The binder covers a patch of strands, loops and short helices on an ATP-dependent DNA ligase from Nonomuraea, where leucines, prolines and a phenylalanine lie among charged side chains. The binder is a nanobody, numbered sequentially along its chain, and it meets this surface with its three CDR loops and part of its framework.

Target sequence: MKNLTAREIVVGGWKPGKGRRSGGIGSLVMGVFTPDGLTYVGHVGTGFTDADLEELHDLLGPLEVGHSPFTHPVPWRNRWVRPDLVGEVAYTMWTDERRLRHPVWRRLRPDKLPAEVTL

Starting nanobody: QVQLVESGGGSVQAGGSLRLSCAASGSTYTIGTAGWFRQAPGKEREGVAALFKIINKRYYADSVKGRFTVSLDNAKNTVYLQMNSLKPEDTALYYCAALATPPDPDSVGGYIWYWGQGTQVTVSA

Backbone model:
Amino acid sequence: MKNLTAREIVVGGWKPGKGRRSGGIGSLVMGVFTPDGLTYVGHVGTGFTDADLEELHDLLGPLEVGHSPFTHPVPWRNRWVRPDLVGEVAYTMWTDERRLRHPVWRRLRPDKLPAEVTL
Amino acid sequence: QVQLVESGGGSVQAGGSLRLSCAASGSTYTIGTAGWFRQAPGKEREGVAALFKIINKRYYADSVKGRFTVSLDNAKNTVYLQMNSLKPEDTALYYCAALATPPDPDSVGGYIWYWGQGTQVTVSA
């Protein structure tokens, strides 16, 4: 049995989907807070139910901002959001570049505050 | 630089009320997300209440729902926690935290959590 770890992350953005998901969410941009601000830790693009995507679409719209909330550059072209939402992902390990490896979306965590989500 | 200062803590008998204040000063940063946390001796710090202005949402821990109310006074940059029907198990050091945003909306990053130093709440039986 592979050891999967779960942890909280802050949603700092999303990347549009392709194909039949065009115009919707393809992946979420994940972060954690450090003393320097919001630190990028990867994208999560799998594990979403249709209900998850619908809920996220409704929540992310009002949160959209015109610039990255992350302290350092984030790869890919992304839509940015105020970092108010906390989610939970499963992953296998941290990489040397402080990315979550093989992340899978679990659920929103409305019971967790973004300030609690740190390394 | 934003500075958060808590006030309103103290001692009260069970069933009483306290109102905590968390004033943000020293910056033009606008507070749109803020929360209250508490830590009792020997326990982990826990989130108590939060306000998310942009999505018009308030969060409360199950242990305080119906008794505590969080609010924000935009003009004063002050976050409040109204605590009613206090119980001995509410005894803790209470911290406020606020997410300040940069005054320049075109700035990259700049979302910094600021924490107060805490105010003690003691509820005696």

All structures and binding outcomes here are computational estimates, and none has been measured. Each round alters the nanobody and compares the variant with the working design, the best one so far.

## Round 1: Positions 109 and 111

Are Gly109Ser and Tyr111Gly together expected to impair binding? Prediction: yes, severely.

In CDR3, Gly109 makes a backbone hydrogen bond to target Ser68, and Tyr111 rests against target Pro69 and Pro83. The variant cannot be placed reliably, so its contacts are unknown. Removing a ring that spans two prolines is plausibly costly, but either change could be responsible. Neither is kept.

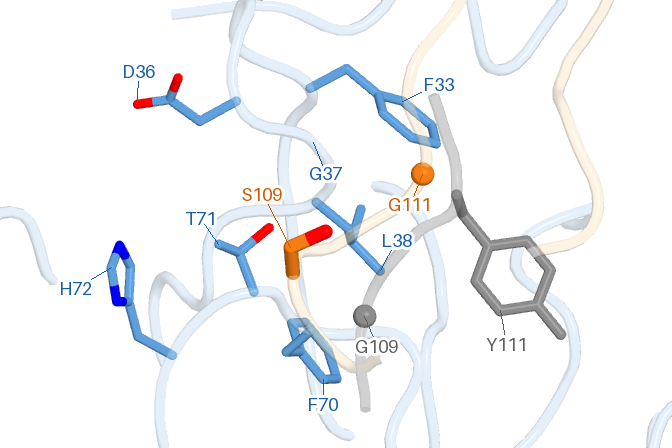
Gly109Ser and Tyr111Gly, laid onto the earlier pose near target Phe33, Phe70 and Thr71, with old side chains gray, new ones orange and target residues blue. Dashes in these pictures mark polar contacts in a single prediction; only those that persist from model to model count as bonds in the text.

## Round 2: Positions 52 and 54

Is the Phe52His, Ile54Val variant a worse predicted binder than the working design? Prediction: yes, worse.

In CDR2, Phe52 lies against target Asp84, Leu113 and Pro114, whereas the smaller, more polar histidine only grazes the first two. Val54 retains target Leu63 and Arg82 and adds Pro62. Elsewhere, binder Thr101 gains a hydrogen bond to target Arg82, while binder Tyr59 loses one to the target's Asp111 backbone. Poorer packing at 52 is a likely culprit, and the pair is dropped.

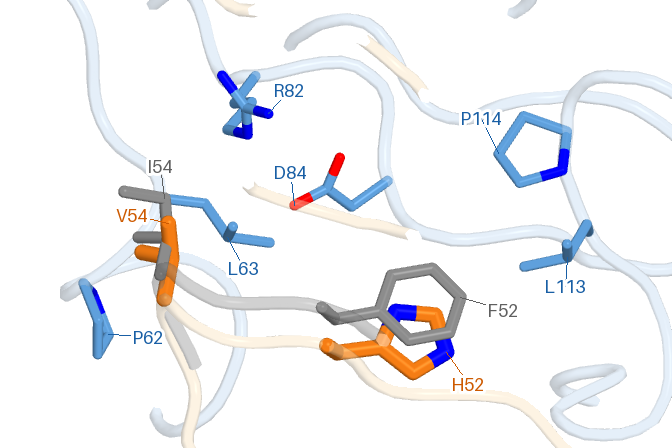
Phe52His and Ile54Val beside target Leu63, Arg82, Asp84 and Leu113.

## Round 3: Position 55

Judge Ile55Leu: does modelled binding drop? Prediction: no, it climbs.

Both side chains sit against target Leu63, so the contacts do not explain the gain. Leucine branches farther from the backbone and may fit this hydrophobic spot more comfortably. Leu55 joins the working design.

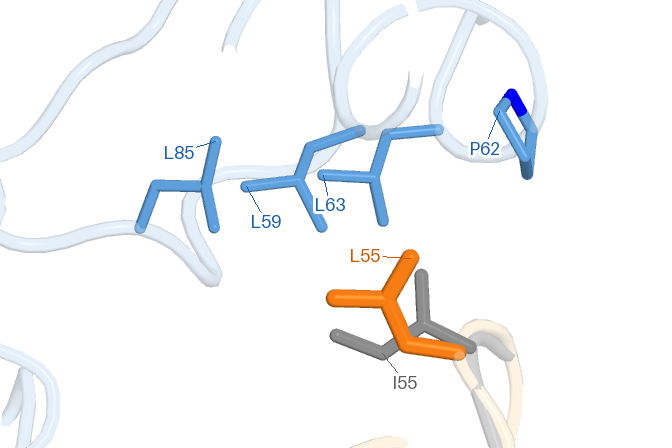
Ile55Leu near target Leu59, Pro62, Leu63 and Leu85.

## Round 4: Positions 99 and 113

How would Leu99Ile with Trp113Ile alter predicted engagement with the target? Prediction: engagement weakens.

In CDR3, Ile99 keeps the leucine's contact with target Phe33 and adds Pro114. Binder Trp113 covers target Phe33, Pro114 and Ala115, but isoleucine there misses Pro114. Losing the broad ring may be the cost, though the changes are not separated. Both are discarded.

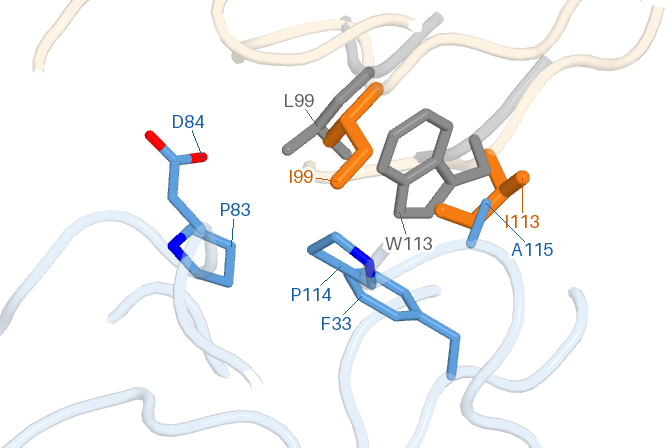
Leu99Ile and Trp113Ile near target Phe33, Pro114 and Ala115.

## Round 5: Position 33

Does Thr33Val impair computed binding? Prediction: yes, binding suffers.

Thr33 in CDR1 hydrogen-bonds to target Asp84. Valine has nearly the same shape but no hydroxyl, so it merely leans on the carboxylate, probably leaving that charge less well satisfied. A new contact between binder Tyr111 and target Arg82 does not compensate. Threonine stays.

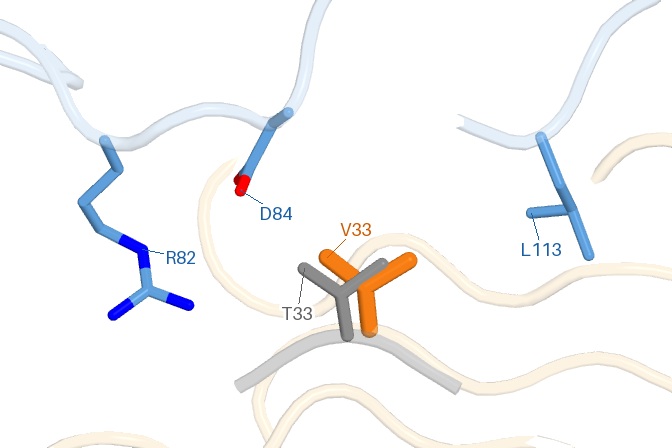
Thr33Val beside target Arg82, Asp84 and Leu113.

## Round 6: Positions 28 and 54

Does the Thr28Asp, Ile54Val variant model as a worse binder? Prediction: no, it is better.

Position 28 in CDR1 has no lasting contact with the target either way. At 54, isoleucine touches target Pro62 and Leu63, while valine touches Leu63 and Arg82. The shorter side chain may sit better here, although an indirect effect of Asp28 is possible. Both changes are carried forward.

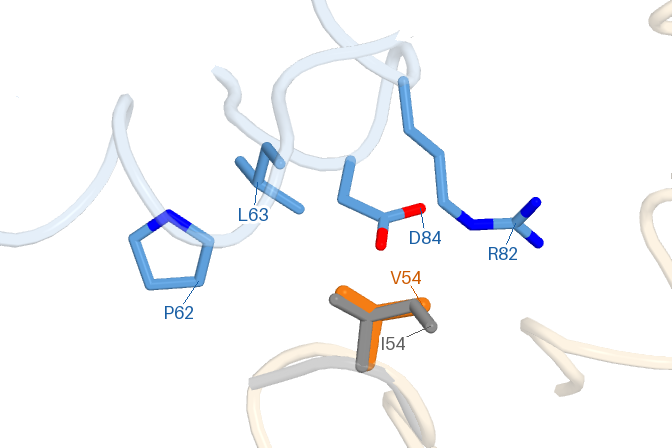
Ile54Val among target Pro62, Leu63, Arg82 and Asp84.

## Round 7: Positions 109 and 113

Judge Gly109Val with Trp113Ile: does predicted binding drop? Prediction: yes, steeply.

Val109 loses glycine's backbone bond to target Ser68 and finds no steady partner, while Ile113 still reaches target Phe33, Pro114 and Ala115. Binder Leu99 and Thr101 gain packing, but binder Thr33, Phe52 and Tyr59 lose contacts with target Arg82, Pro114 and Leu113, respectively. Such scattered effects suggest that the whole nanobody shifts. Neither change is kept.

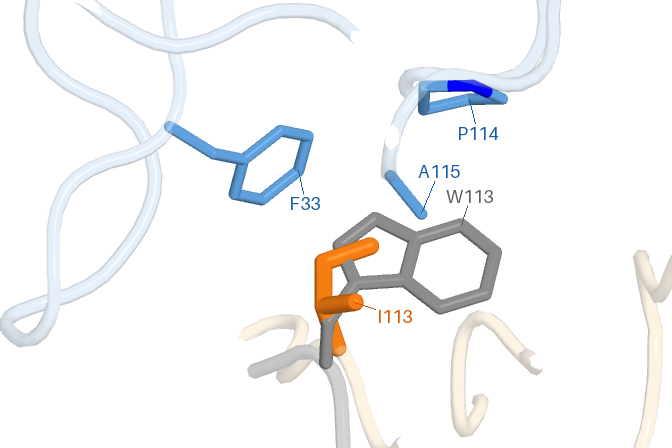
Trp113Ile against target Phe33, Pro114 and Ala115.

## Round 8: Position 112

What would Ile112Lys do to modelled engagement? Prediction: it stays about the same.

Ile112 in CDR3 only brushes target Pro35, Asp36 and Gly37. Lysine brushes Pro35 alone and forms no salt bridge with Asp36, a reminder that nearby opposite charges need not pair. Isoleucine remains.

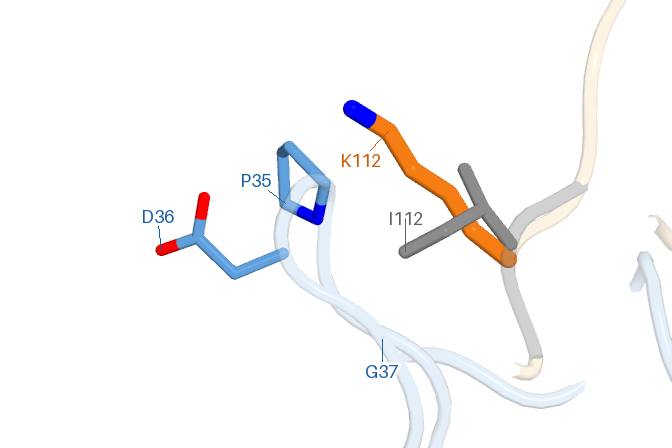
Ile112Lys near target Pro35, Asp36 and Gly37.

## Round 9: Positions 54 and 57

Are Val54Gly and Lys57Leu expected to impair binding? Prediction: yes, greatly.

Val54 fits against target Leu63 and Arg82, whereas glycine makes only glancing contact with Pro62 and Leu63. Lys57, also in CDR2, skims target Leu59, and leucine loses even that. The space vacated at 54 is the likelier cause, though this is not isolated. The working design stands.

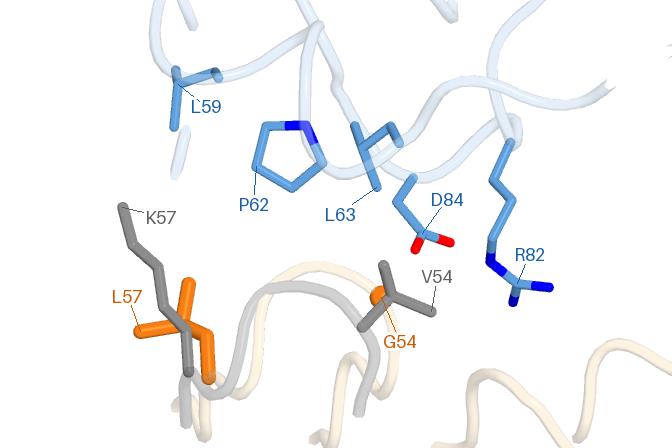
Val54Gly and Lys57Leu near target Leu59, Pro62, Leu63 and Arg82.

## Round 10: Position 106

Is Asp106Asn worse for predicted binding? Prediction: no, the two are comparable.

This CDR3 residue goes from grazing target His67 to resting against it. Neither the closer contact nor the loss of charge seems to matter much, so Asp106 stays.

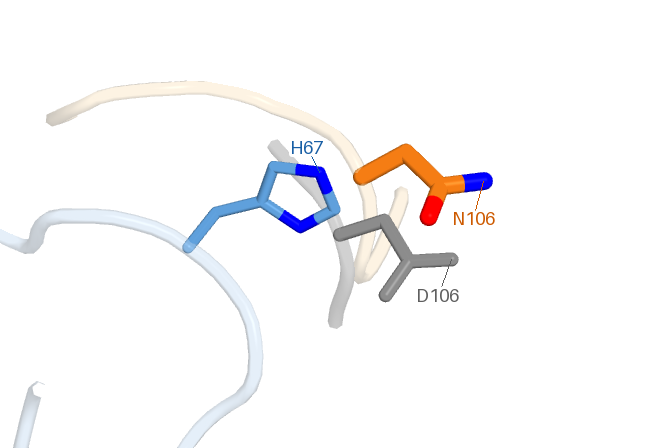
Asp106Asn beside target His67.

## Round 11: Positions 99 and 101

Judge Leu99Ile with Thr101Asp: does computed binding fall? Prediction: no, it rises.

Thr101 hydrogen-bonds to target Arg82, while aspartate packs against it and forms a salt bridge. Ile99 gives up the leucine's contact with target Phe33 and only skims Arg82 and Asp84.

The rest of CDR3 adjusts too. The backbone of binder Ala100 bonds to target Arg82, binder Val108 meets target Thr71, and binder Ile112 meets target Asp36, while binder Gly109 loses its bond to target Ser68. The charge pair is an appealing explanation, but credit belongs to the changes jointly. Both enter the working design.

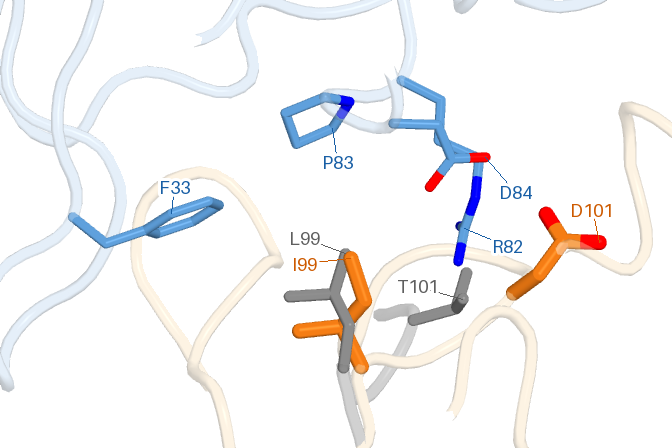
Leu99Ile and Thr101Asp near target Phe33, Arg82, Pro83 and Asp84.

## Round 12: Position 111

How would Tyr111His affect predicted engagement? Prediction: it weakens sharply.

Tyr111 now spans target Pro69, Arg82 and Pro83. Histidine reaches only Pro69, and a new contact between binder Phe52 and target Leu113 does not make up the difference. The smaller ring seems unable to bridge the site, and tyrosine is retained.

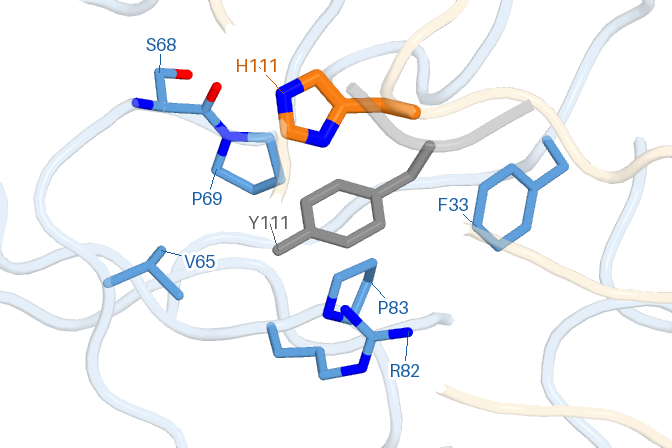
Tyr111His near target Pro69, Arg82 and Pro83.

## Round 13: Position 54

Does Val54Ile impair modelled binding? Prediction: yes, it does.

Both residues touch target Leu63 and Arg82, and binder Ile99 even gains target Phe33, so the contacts offer no clear reason. The extra carbon may crowd the site. This isolated reversal suggests that valine contributed in round 6, and Val54 stays.

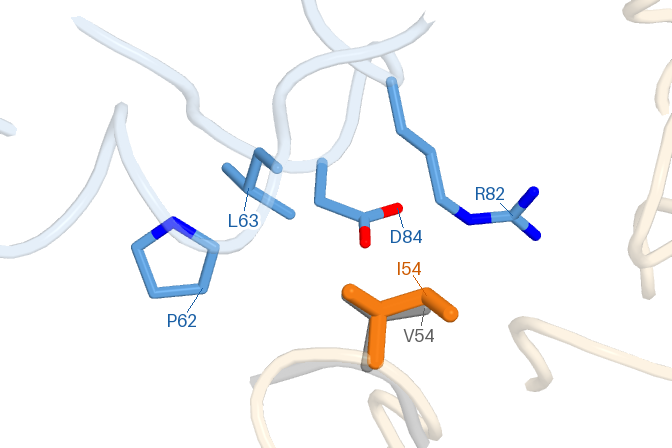
Val54Ile beside target Pro62, Leu63 and Arg82.

## Round 14: Positions 54 and 99

Is the Val54Met, Ile99Ser variant a poorer predicted binder? Prediction: yes, poorer.

Methionine keeps valine's contacts with target Leu63 and Arg82. Ser99 turns a faint contact with that arginine into a hydrogen bond, and binder Tyr59 gains target Pro110. These additions do not explain a decline. Excess bulk at 54 would agree with round 13, but serine could also be at fault. Both are dropped.

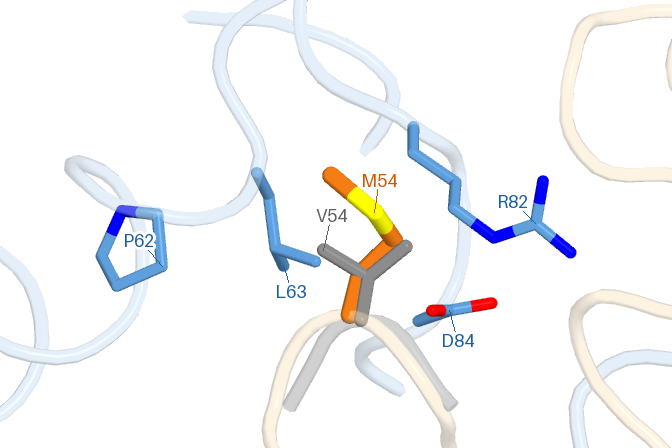
Val54Met among target Pro62, Leu63, Arg82 and Asp84.

## Round 15: Positions 55 and 111

Judge Leu55Val with Tyr111Phe: is binding expected to drop? Prediction: yes, by a wide margin.

Val55 still touches target Leu63, and Phe111 keeps target Pro69, Arg82 and Pro83. However, binder Val54 loses target Leu63 and binder Ile112 loses target Asp36, while binder Tyr59 gains target Pro110. Shortening 55 may loosen CDR2, or tyrosine's hydroxyl may matter in a way the contacts do not show. Neither change is adopted.

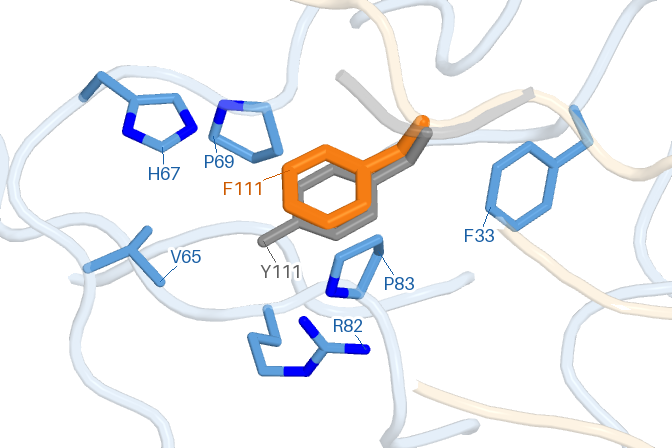
Tyr111Phe near target Pro69, Arg82 and Pro83.

## Round 16: Position 109

How would Gly109Asn alter computed engagement? Prediction: it weakens.

Gly109 lightly touches target Ser68, Pro69 and Phe70, and asparagine instead skims Asp36, Pro69 and Thr71. Binder Val108 loses target Thr71, while binder Ile99 gains target Phe33. Since the bond to Ser68 is already gone, glycine's value may lie in its small size or backbone freedom, which also fits rounds 1 and 7. It is retained.

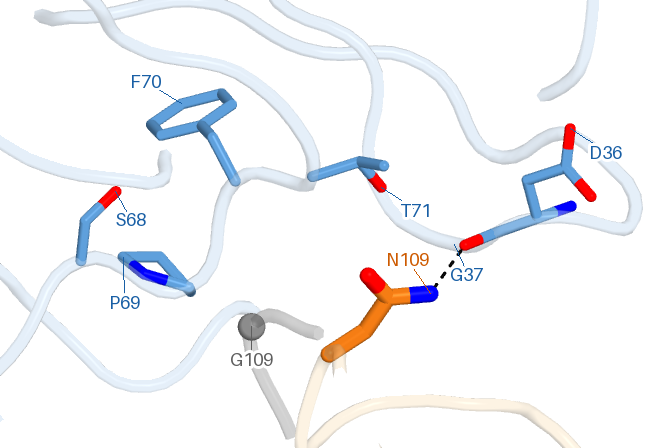
Gly109Asn near target Asp36, Ser68, Pro69 and Thr71.

## Round 17: Positions 52 and 101

Do Phe52Tyr and Asp101Ser impair predicted binding? Prediction: yes, binding is impaired.

Tyr52 preserves the ring's contacts with target Asp84 and Pro114, but Ser101 loses the salt bridge and hardly reaches target Arg82. Binder Tyr59 and Ile99 gain target Pro110 and Phe33, respectively. The missing charge pair is the likeliest cause, though tyrosine's added hydroxyl may contribute. Neither change is kept.

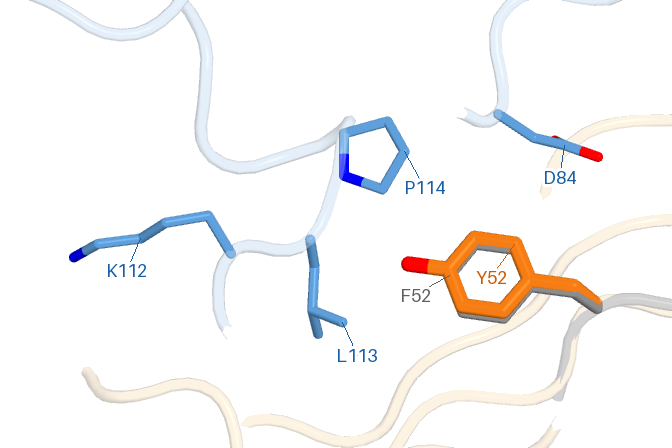
Phe52Tyr beside target Asp84, Leu113 and Pro114.

## What the target wants

The best design overall comes from round 11 and carries Thr28Asp, Ile54Val, Ile55Leu, Leu99Ile and Thr101Asp. Its predicted binding is far better than the start's, and its interface is modelled with confidence.

Final nanobody: QVQLVESGGGSVQAGGSLRLSCAASGSDYTIGTAGWFRQAPGKEREGVAALFKVLNKRYYADSVKGRFTVSLDNAKNTVYLQMNSLKPEDTALYYCAAIADPPDPDSVGGYIWYWGQGTQVTVSA

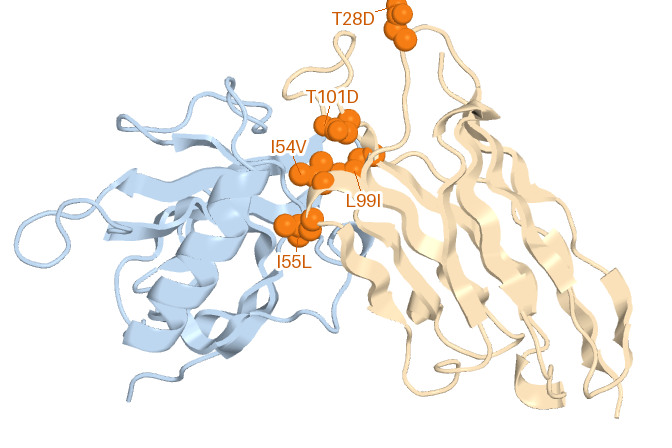
The whole final complex, with the target pale blue, the binder pale orange and side chains that differ from the start as orange spheres.

The predictions favor polar partners for target Arg82 and Asp84. Binder Thr33 offers a hydroxyl to both, while Asp101 and the Ala100 backbone engage the arginine. Around target Leu63, they favor hydrophobic side chains of the right size and shape: valine at binder position 54 and leucine at 55.

Aromatic rings cover much of the remaining surface. Binder Tyr111 bridges target Pro69, Arg82 and Pro83. Binder Trp113 covers target Phe33, Pro114 and Ala115, and binder Phe52 meets target Asp84 and Pro114, although these two rings are only ever replaced alongside other changes. Binder Phe37, Ala50, Tyr59 and Trp115 complete the packing along target Asp111 to Glu116 and remain untested.

The predictions argue against removing the hydroxyl at 33, enlarging 54, shrinking the ring at 111 or giving 109 a side chain. Less directly, they discourage glycine at 54 and loss of the charge at 101. The charge changes tried at 106 and 112 make little predicted difference.